# Fitting a minibinder to an ascorbate-specific EIIA protein

The starting design is a helical minibinder of 71 residues, set against the ascorbate-specific PTS system EIIA component from Clostridium.

Target sequence: MNFIRDLLNENNIILKAKAFNKEEAVRLAAEPLLKDGSITEEYVKDILEKINDLGPYMAIMPGVVIAHSRPGDYVLKDCISMLTLENPVEFGHEDNDPIEIIFVIGAKENTGHLDALQDLARVLINEDSVNKIKNAQNKEEIMELFM

Starting binder: KFEKVKPYFTKEELELYDNFMSDYTKLKESDPSLSPEEVAYDVARARRIVENIYISYLLAKNPDLKPLVFN

Modelled complex:
């Protein structure tokens, strides 16, 4: 039913992380997925290269980045992580900076990638839900929003 | 800018977009607590977010399309 609900759990939610810049913020958000073998270091490097080469296209709304790249060999399992930042970080987007929330999404195949992004959109278009994410004190609050 | 890149999506991908926005619009229009102005605001805001997500998806697959989006 819900791609995000099935994959998001306490092991891949990070609350109130500290990062000095966008590269560190993305690497912190990706760390649970690197540790559990869902993605490779090459996937993280590919994401960061796209941010540097293409601008901050991953900042999809005020305060929110969805960090992802193409489906393929660098993703070993469909996966997601979510990180909130204690101190907001600049990604360079004229309208959507500073960033407070980072999702990392990896998909093995194209057929599931856009469905996962749509599942995320259903939560993100609700301003109350985004505010609850920004203010979450524990991981259960996050998991309830995606149930 | 979304209109410029629409030809690069599959029919199936555009149907997902259209269905998502149609369902959301119907939901907001059916809410008796919202004025027509509030519905229009909510739908426009949601459309911008969904379009940004679709553009991000497309550029992740096809970075050469960046000039169509950002001129």
């Amino acid at each position: 039913m819900n791609f995000i609900r099935d994959l998001l759990n306490e092991n891949n939610i990070i609350l109130k992380a500290k990062a000095f810049n966008k590269e560190e913020a993305v690497r912190l958000a990706a760390e649970p997925l690197l540790k559990d073998g869902s993605i490779t270091e090459e996937y993280v490097k590919d994401i960061l290269e796209k941010i540097n080469d293409l601008g901050p296209y991953m900042a999809i709304m005020p305060g929110v980045v969805i960090a992802h790249s193409r489906p393929g060999d660098y993703v070993l399992k469909d996966c997601i992580s979510m990180l909130t930042l204690e101190n907001p970080v600049e990604f360079g987007h004229e309208d959507n900076d500073p960033i407070e929330i980072i999702f990392v999404i990896g998909a093995k195949e194209n057929t599931g990638h856009l469905d996962a992004l749509q599942d995320l959109a259903r939560v993100l278009i609700n301003e109350d839900s985004v505010n609850k994410i920004k203010n979450a004190q524990n991981k259960e609050e996050i998991m309830e929003l995606f149930m | 800018k979304f209109e410029k890149v629409k030809p690069y999506f599959t029919k199936e991908e555009l149907e997902l977009y259209d269905n998502f926005m149609s369902d959301y619009t119907k939901l907001k229009e059916s809410d008796p607590s919202l004025s027509p102005e509030e519905v229009a605001y909510d739908v426009a805001r949601a459309r911008r977010i969904v379009e940004n997500i679709y553009i991000s998806y497309l550029l992740a697959k096809n970075p050469d399309l960046k000039p169509l989006v950002f001129n």

Helix 3 of the binder forms the middle of the interface, with I53 nestled among target I60, I66, L117 and A121. Helix 2 lies along the target helix bearing L114, Q118 and I125, while helix 4 reaches target D53, L54 and Y57. All structures and binding effects here are computed, not measured, and may be mistaken.

## F20->Y, I49->Y and K61->E

Binder F20 rests on target A121, R122 and I125, binder I49 on target M61 and I125, and binder K61 grazes target R70 and N110. What do two tyrosines and a glutamate do here?

The design ranks worse and is set aside. Y20 trades target A121 for Q118, Y49 trades target I125 for P62, and E61 meets target R70. The larger, more polar rings may suit this hydrophobic patch poorly.

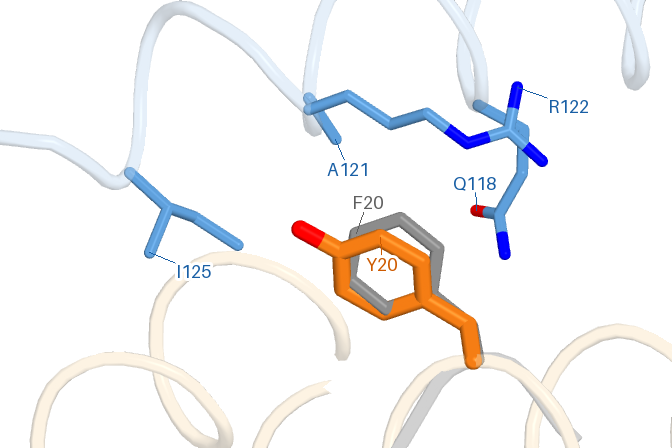
F20->Y, with the old side chain in gray, the new in orange, and target Q118, A121, R122 and I125 in blue. Throughout, dashed lines are the polar contacts of just the one model drawn; the discussion ignores those that don't recur across predictions.

## I53->K and A60->I

What if binder I53, in its hydrophobic pocket, becomes lysine while A60, against target S69, becomes isoleucine?

Predicted binding is far weaker. K53 hydrogen-bonds to target H68 and the I66 backbone, and binder I60 spreads across target K50, L54, H68, S69 and R70. Burying a charge probably costs more than those bonds repay, though crowding at position 60 could contribute.

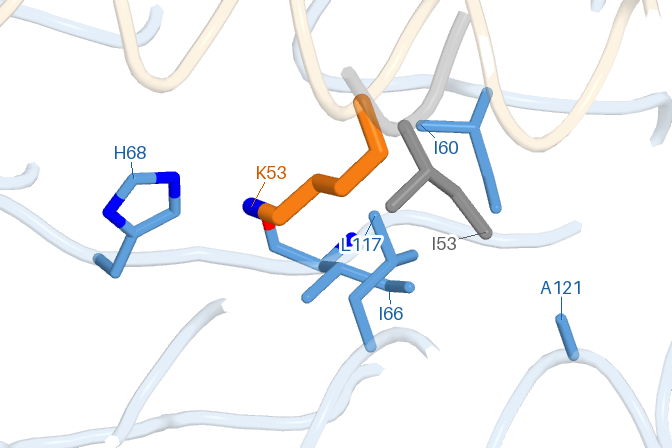
I53->K among target I60, I66, H68, L117 and A121.

## I53->V and K61->E

How does the design fare with binder I53 shortened to valine in its pocket and K61, near target R70, turned into glutamate?

It ranks about the same, so the start remains the running best. V53 keeps target I60 and L117 but loses I66 and A121, while E61 lies against target R70. A smaller aliphatic side chain seems tolerable here.

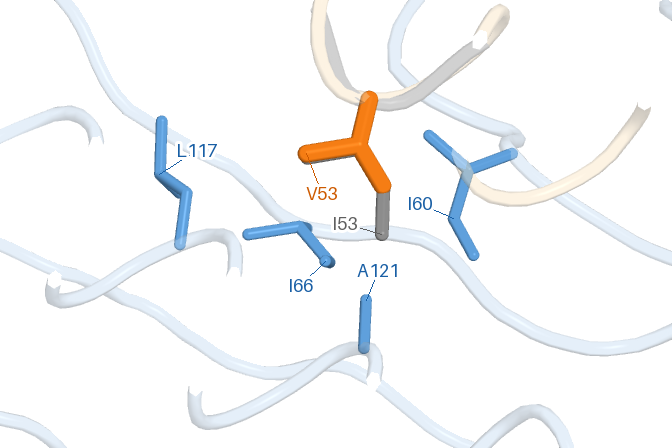
I53->V among target I60, I66, L117 and A121.

## E13->A, R45->L and I49->S

Binder E13 touches target L114, and binder I49 covers target M61 and I125. Binder R45 forms a salt bridge with target E127 and a hydrogen bond to the I125 backbone. What happens when all three shrink?

The changes are predicted to destabilize the complex greatly. L45 loses steady contact, and A13 and S49 only brush the target. The combined loss of polar bonds and hydrophobic cover is the likely cause.

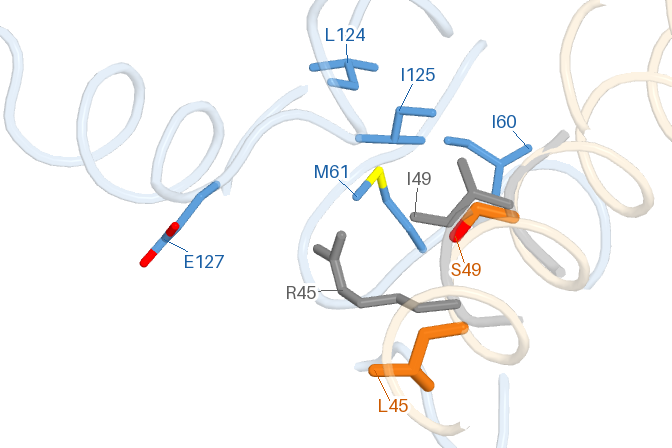
I49->S and R45->L near target I60, M61, L124, I125 and E127.

## K61->L and N71->Q

Binder K61 skims target R70 and N110, and the terminal N71 has no lasting partner. Do leucine and glutamine make a difference?

Predicted binding hardly moves, and neither is kept. L61 settles against target R70, while Q71 stays free. Both positions appear peripheral.

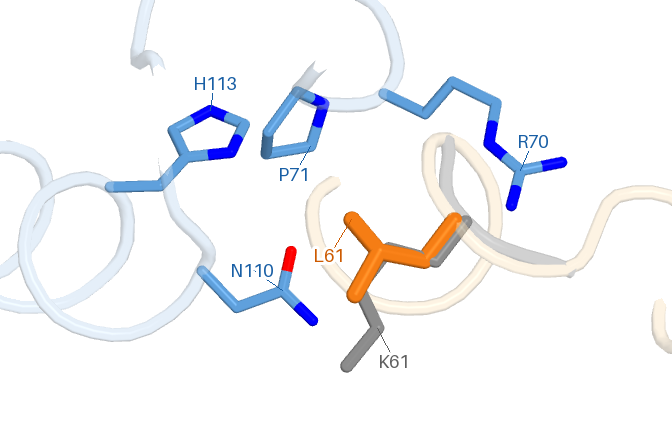
K61->L near target R70, P71, N110 and H113.

## I53->Y and Y57->V

Binder I53 fills its pocket, and binder Y57 lies on target H113, L114 and L117. What if the ring moves to position 53, leaving valine at 57?

This ranks far worse. Y53 hydrogen-bonds to target H113, but V57 reaches only target H68 and H113, and binder F20 loses target I125. A bulky ring in the pocket may shift the binder, while valine covers less of the neighboring surface.

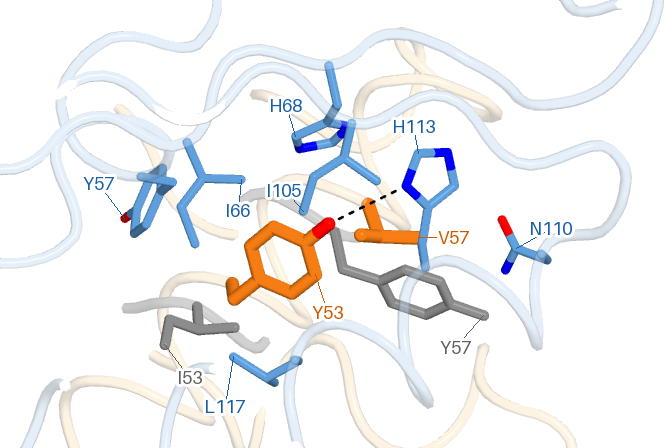
I53->Y and Y57->V near target I66, H68, H113 and L117.

## P63->S and F70->Y

In helix 4, binder P63 touches target L54 and binder F70 leans on target Y57. What comes of serine and tyrosine here?

The ranking is essentially unchanged, and the start still stands. Y70 keeps the contact with target Y57, while S63 only grazes target L54, suggesting that the proline's contact matters little.

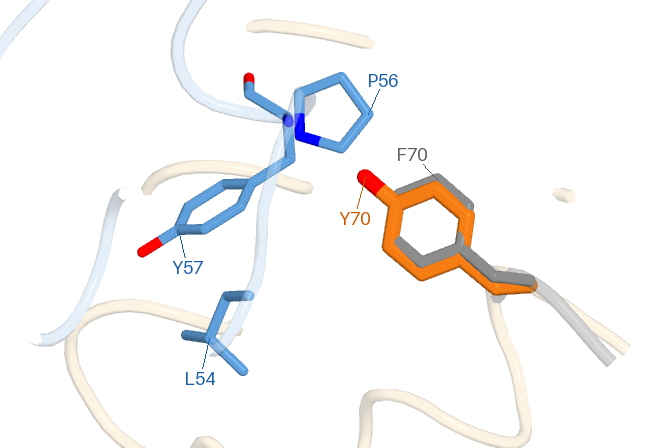
F70->Y beside target L54, P56 and Y57.

## A60->V and F70->N

Binder A60 sits on target S69, and binder F70 on target Y57. How do valine and asparagine compare?

The pair ranks better and becomes the running best. V60 adds target H68, and N70 hydrogen-bonds to target Y57. Binder K66 also gains a salt bridge with target D53, and binder S56 a hydrogen bond to the target Y57 backbone. Snugger packing and new polar bonds may both contribute, so neither change can take sole credit.

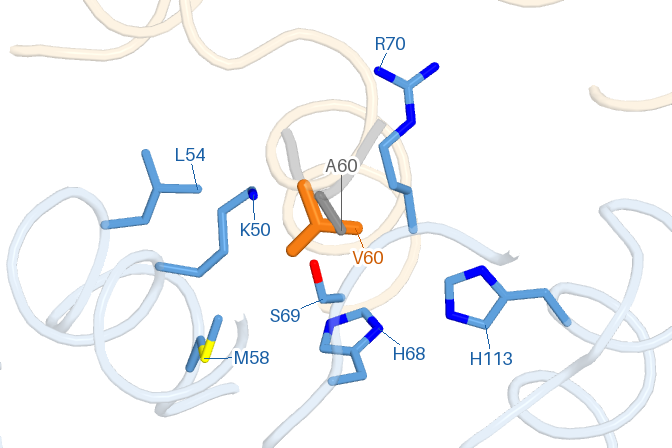
A60->V near target M58, H68, S69 and R70.

## E12->S and K66->L

Binder E12 makes no steady contact, whereas K66 bonds to target D53 and lies across target L54 and Y57. What follows from serine and leucine?

They are expected neither to help nor to hurt, and are not kept. S12 stays free, and L66 retains target L54 and Y57 without the bonds to D53. Packing may matter more than charge at this site.

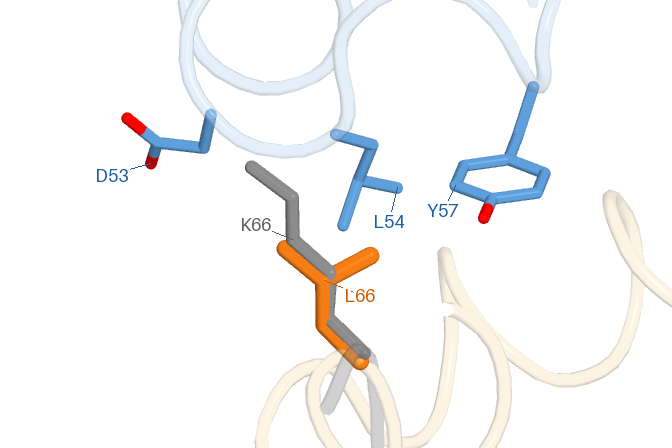
K66->L beside target D53, L54 and Y57.

## E15->D and Y54->F

Binder E15 has no stable target partner, while Y54 touches target L114 and hydrogen-bonds to target Q118. What if the first shortens and the second loses its hydroxyl?

The design ranks level with the running best, which stays. Neither D15 nor F54 holds a steady contact, so the tyrosine's interactions look dispensable.

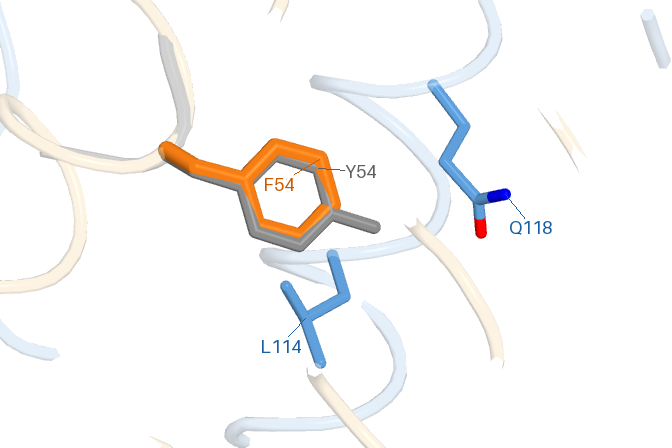
Y54->F near target L114 and Q118.

## I53->H and Y54->Q

How does the binder fare with histidine replacing I53 in the pocket and glutamine replacing Y54 beside target L114 and Q118?

Predicted binding weakens sharply. H53 keeps target I66 and L117 but loses I60 and A121, and Q54 disengages. Since the previous trial tolerates losing Y54's contacts, a polar ring in the hydrophobic pocket is the likelier cause.

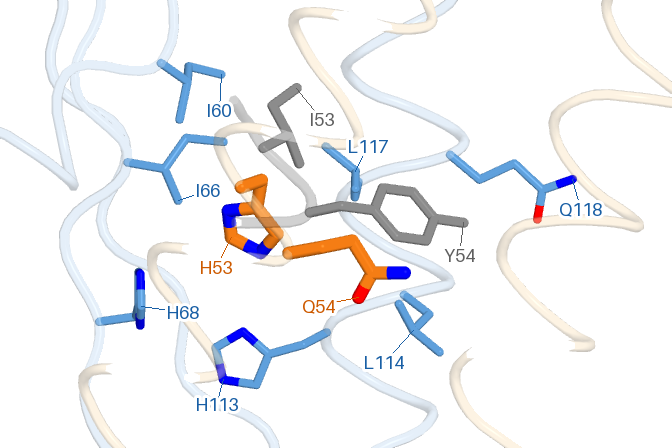
I53->H and Y54->Q near target I60, I66, L114, L117 and Q118.

## Y54->F and K66->L

Binder Y54 bonds to target Q118, and binder K66 to target D53. What happens when both turn nonpolar?

Predicted binding is about equal, leaving the running best in place. F54 has no steady contact, L66 lies on target L54 and Y57, and binder V60 picks up target M58. Again these polar bonds seem optional.

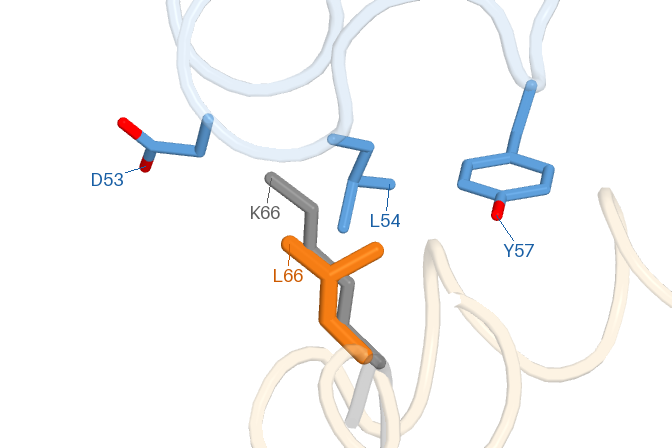
K66->L with target D53, L54 and Y57.

## E13->Y and Y57->F

Binder E13 touches target L114, and binder Y57 covers target H113, L114 and L117. What do tyrosine and phenylalanine bring?

They leave the ranking much as it is and are dropped. Y13 reaches target L114 and L117, while F57 shifts from target L114 toward I66 and H68, keeping H113 and L117. The ring at binder position 57 probably matters more than its hydroxyl.

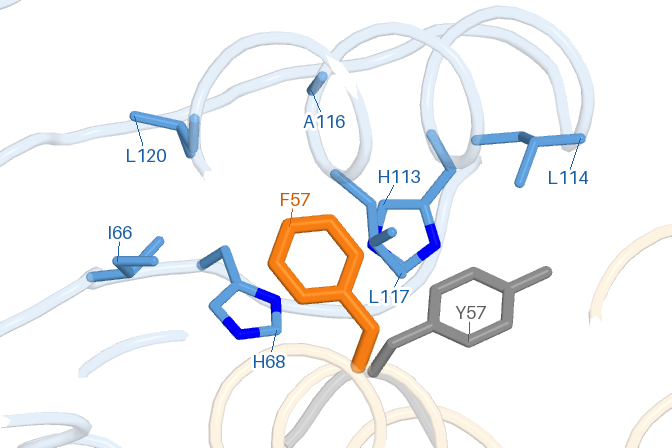
Y57->F among target I66, H68, H113, L114 and L117.

## Y41->R, V50->L and K66->L

Binder Y41 has no steady contact, V50 brushes target A121 and I125, and binder K66 engages target D53, L54 and Y57. How do an arginine and two leucines fare?

Together they are predicted to stabilize the complex, and all three join the running best. R41 stays free, L50 just reaches target A121, and L66 rests on target L54 and Y57. Binder L16 gains a backbone hydrogen bond with target Q118, and binder V60 meets target M58, although binder R45 loses its salt bridge. Earlier trials with K66->L show no gain, hinting at a role for the other changes, but the contacts offer no clear explanation.

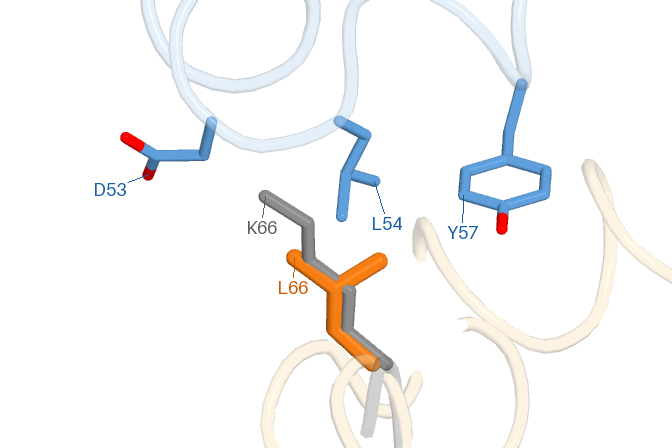
K66->L alongside target D53, L54 and Y57.

## I53->F and N70->W

Binder I53 still occupies its pocket, and N70 hydrogen-bonds to target Y57. What if both become aromatic?

The pair is expected to hurt badly. F53 adds target L120, but binder Y57 loses target L117, binder F20 loses target I125, and W70 scarcely meets target Y57. The ring at 53 may wedge its neighbors away, though the lost hydrogen bond could also count.

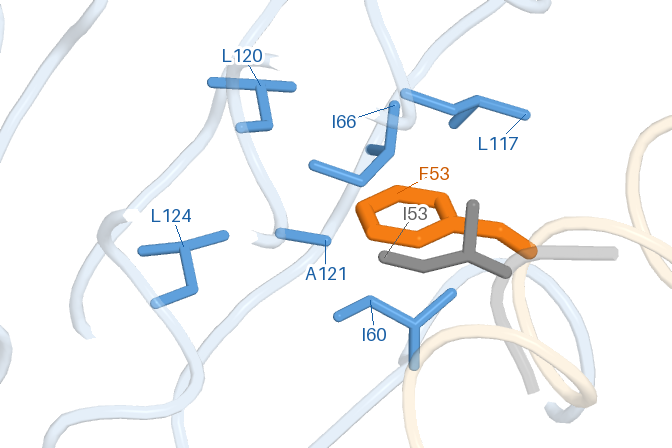
I53->F among target I60, I66, L117, L120 and A121.

## E13->Q, S56->V and L59->Q

Binder E13 touches target L114, binder S56 hydrogen-bonds to target H68 and the Y57 backbone, and binder L59 covers target L54 and Y57. What is the effect of glutamine, valine and glutamine, respectively?

The design ranks far worse. Q13 keeps target L114, V56 presses on target Y57, I60 and H68 without hydrogen bonds, and Q59 loses target L54. Leaving serine's partners unsatisfied is a plausible cause, along with thinner packing at position 59.

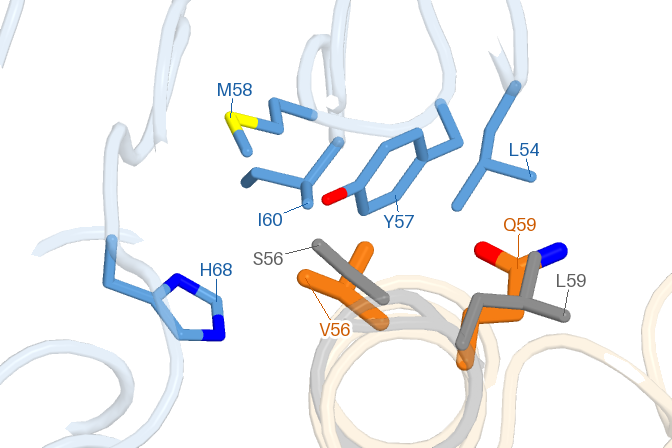
S56->V and L59->Q near target L54, Y57, M58, I60 and H68.

## What the predictions favor

The overall best design carries Y41->R, V50->L, A60->V, K66->L and F70->N. It ranks better than the start, and its interface is predicted with confidence.

Final binder: KFEKVKPYFTKEELELYDNFMSDYTKLKESDPSLSPEEVARDVARARRILENIYISYLLVKNPDLLPLVNN

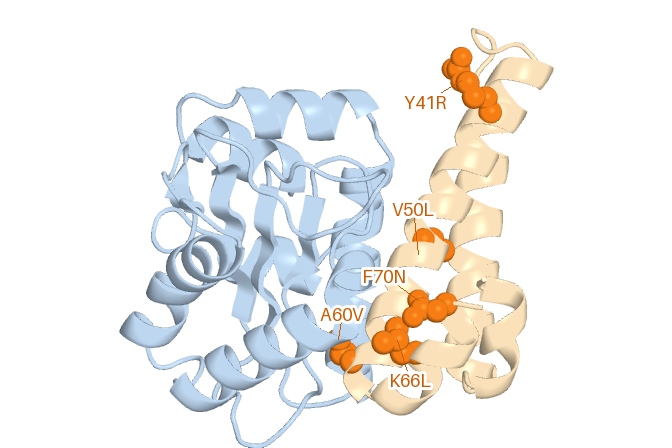
The final complex, with the target in pale blue, the binder in pale orange, and side chains that differ from the start as orange spheres.

Because every trial combines changes, lessons about single positions are inferences. The predictions favor a compact aliphatic residue, isoleucine or valine, at binder position 53, facing target I60 and L117. Around it they favor an aromatic ring at 57, a small hydrogen-bonding serine at 56, and aliphatic side chains at 49 and 59. Binder F20 and R45 flank target I125 and are best retained.

Toward the other end, the preferred pairing is valine at binder position 60, against target H68 and S69, with asparagine at 70 bonding to target Y57. Binder positions 61 and 66 accept charged or aliphatic residues, and 54 can spare its hydroxyl. The predictions argue against charge or rings at 53, and against giving up the hydrogen bonds of R45 or S56 together with the hydrophobic packing beside them.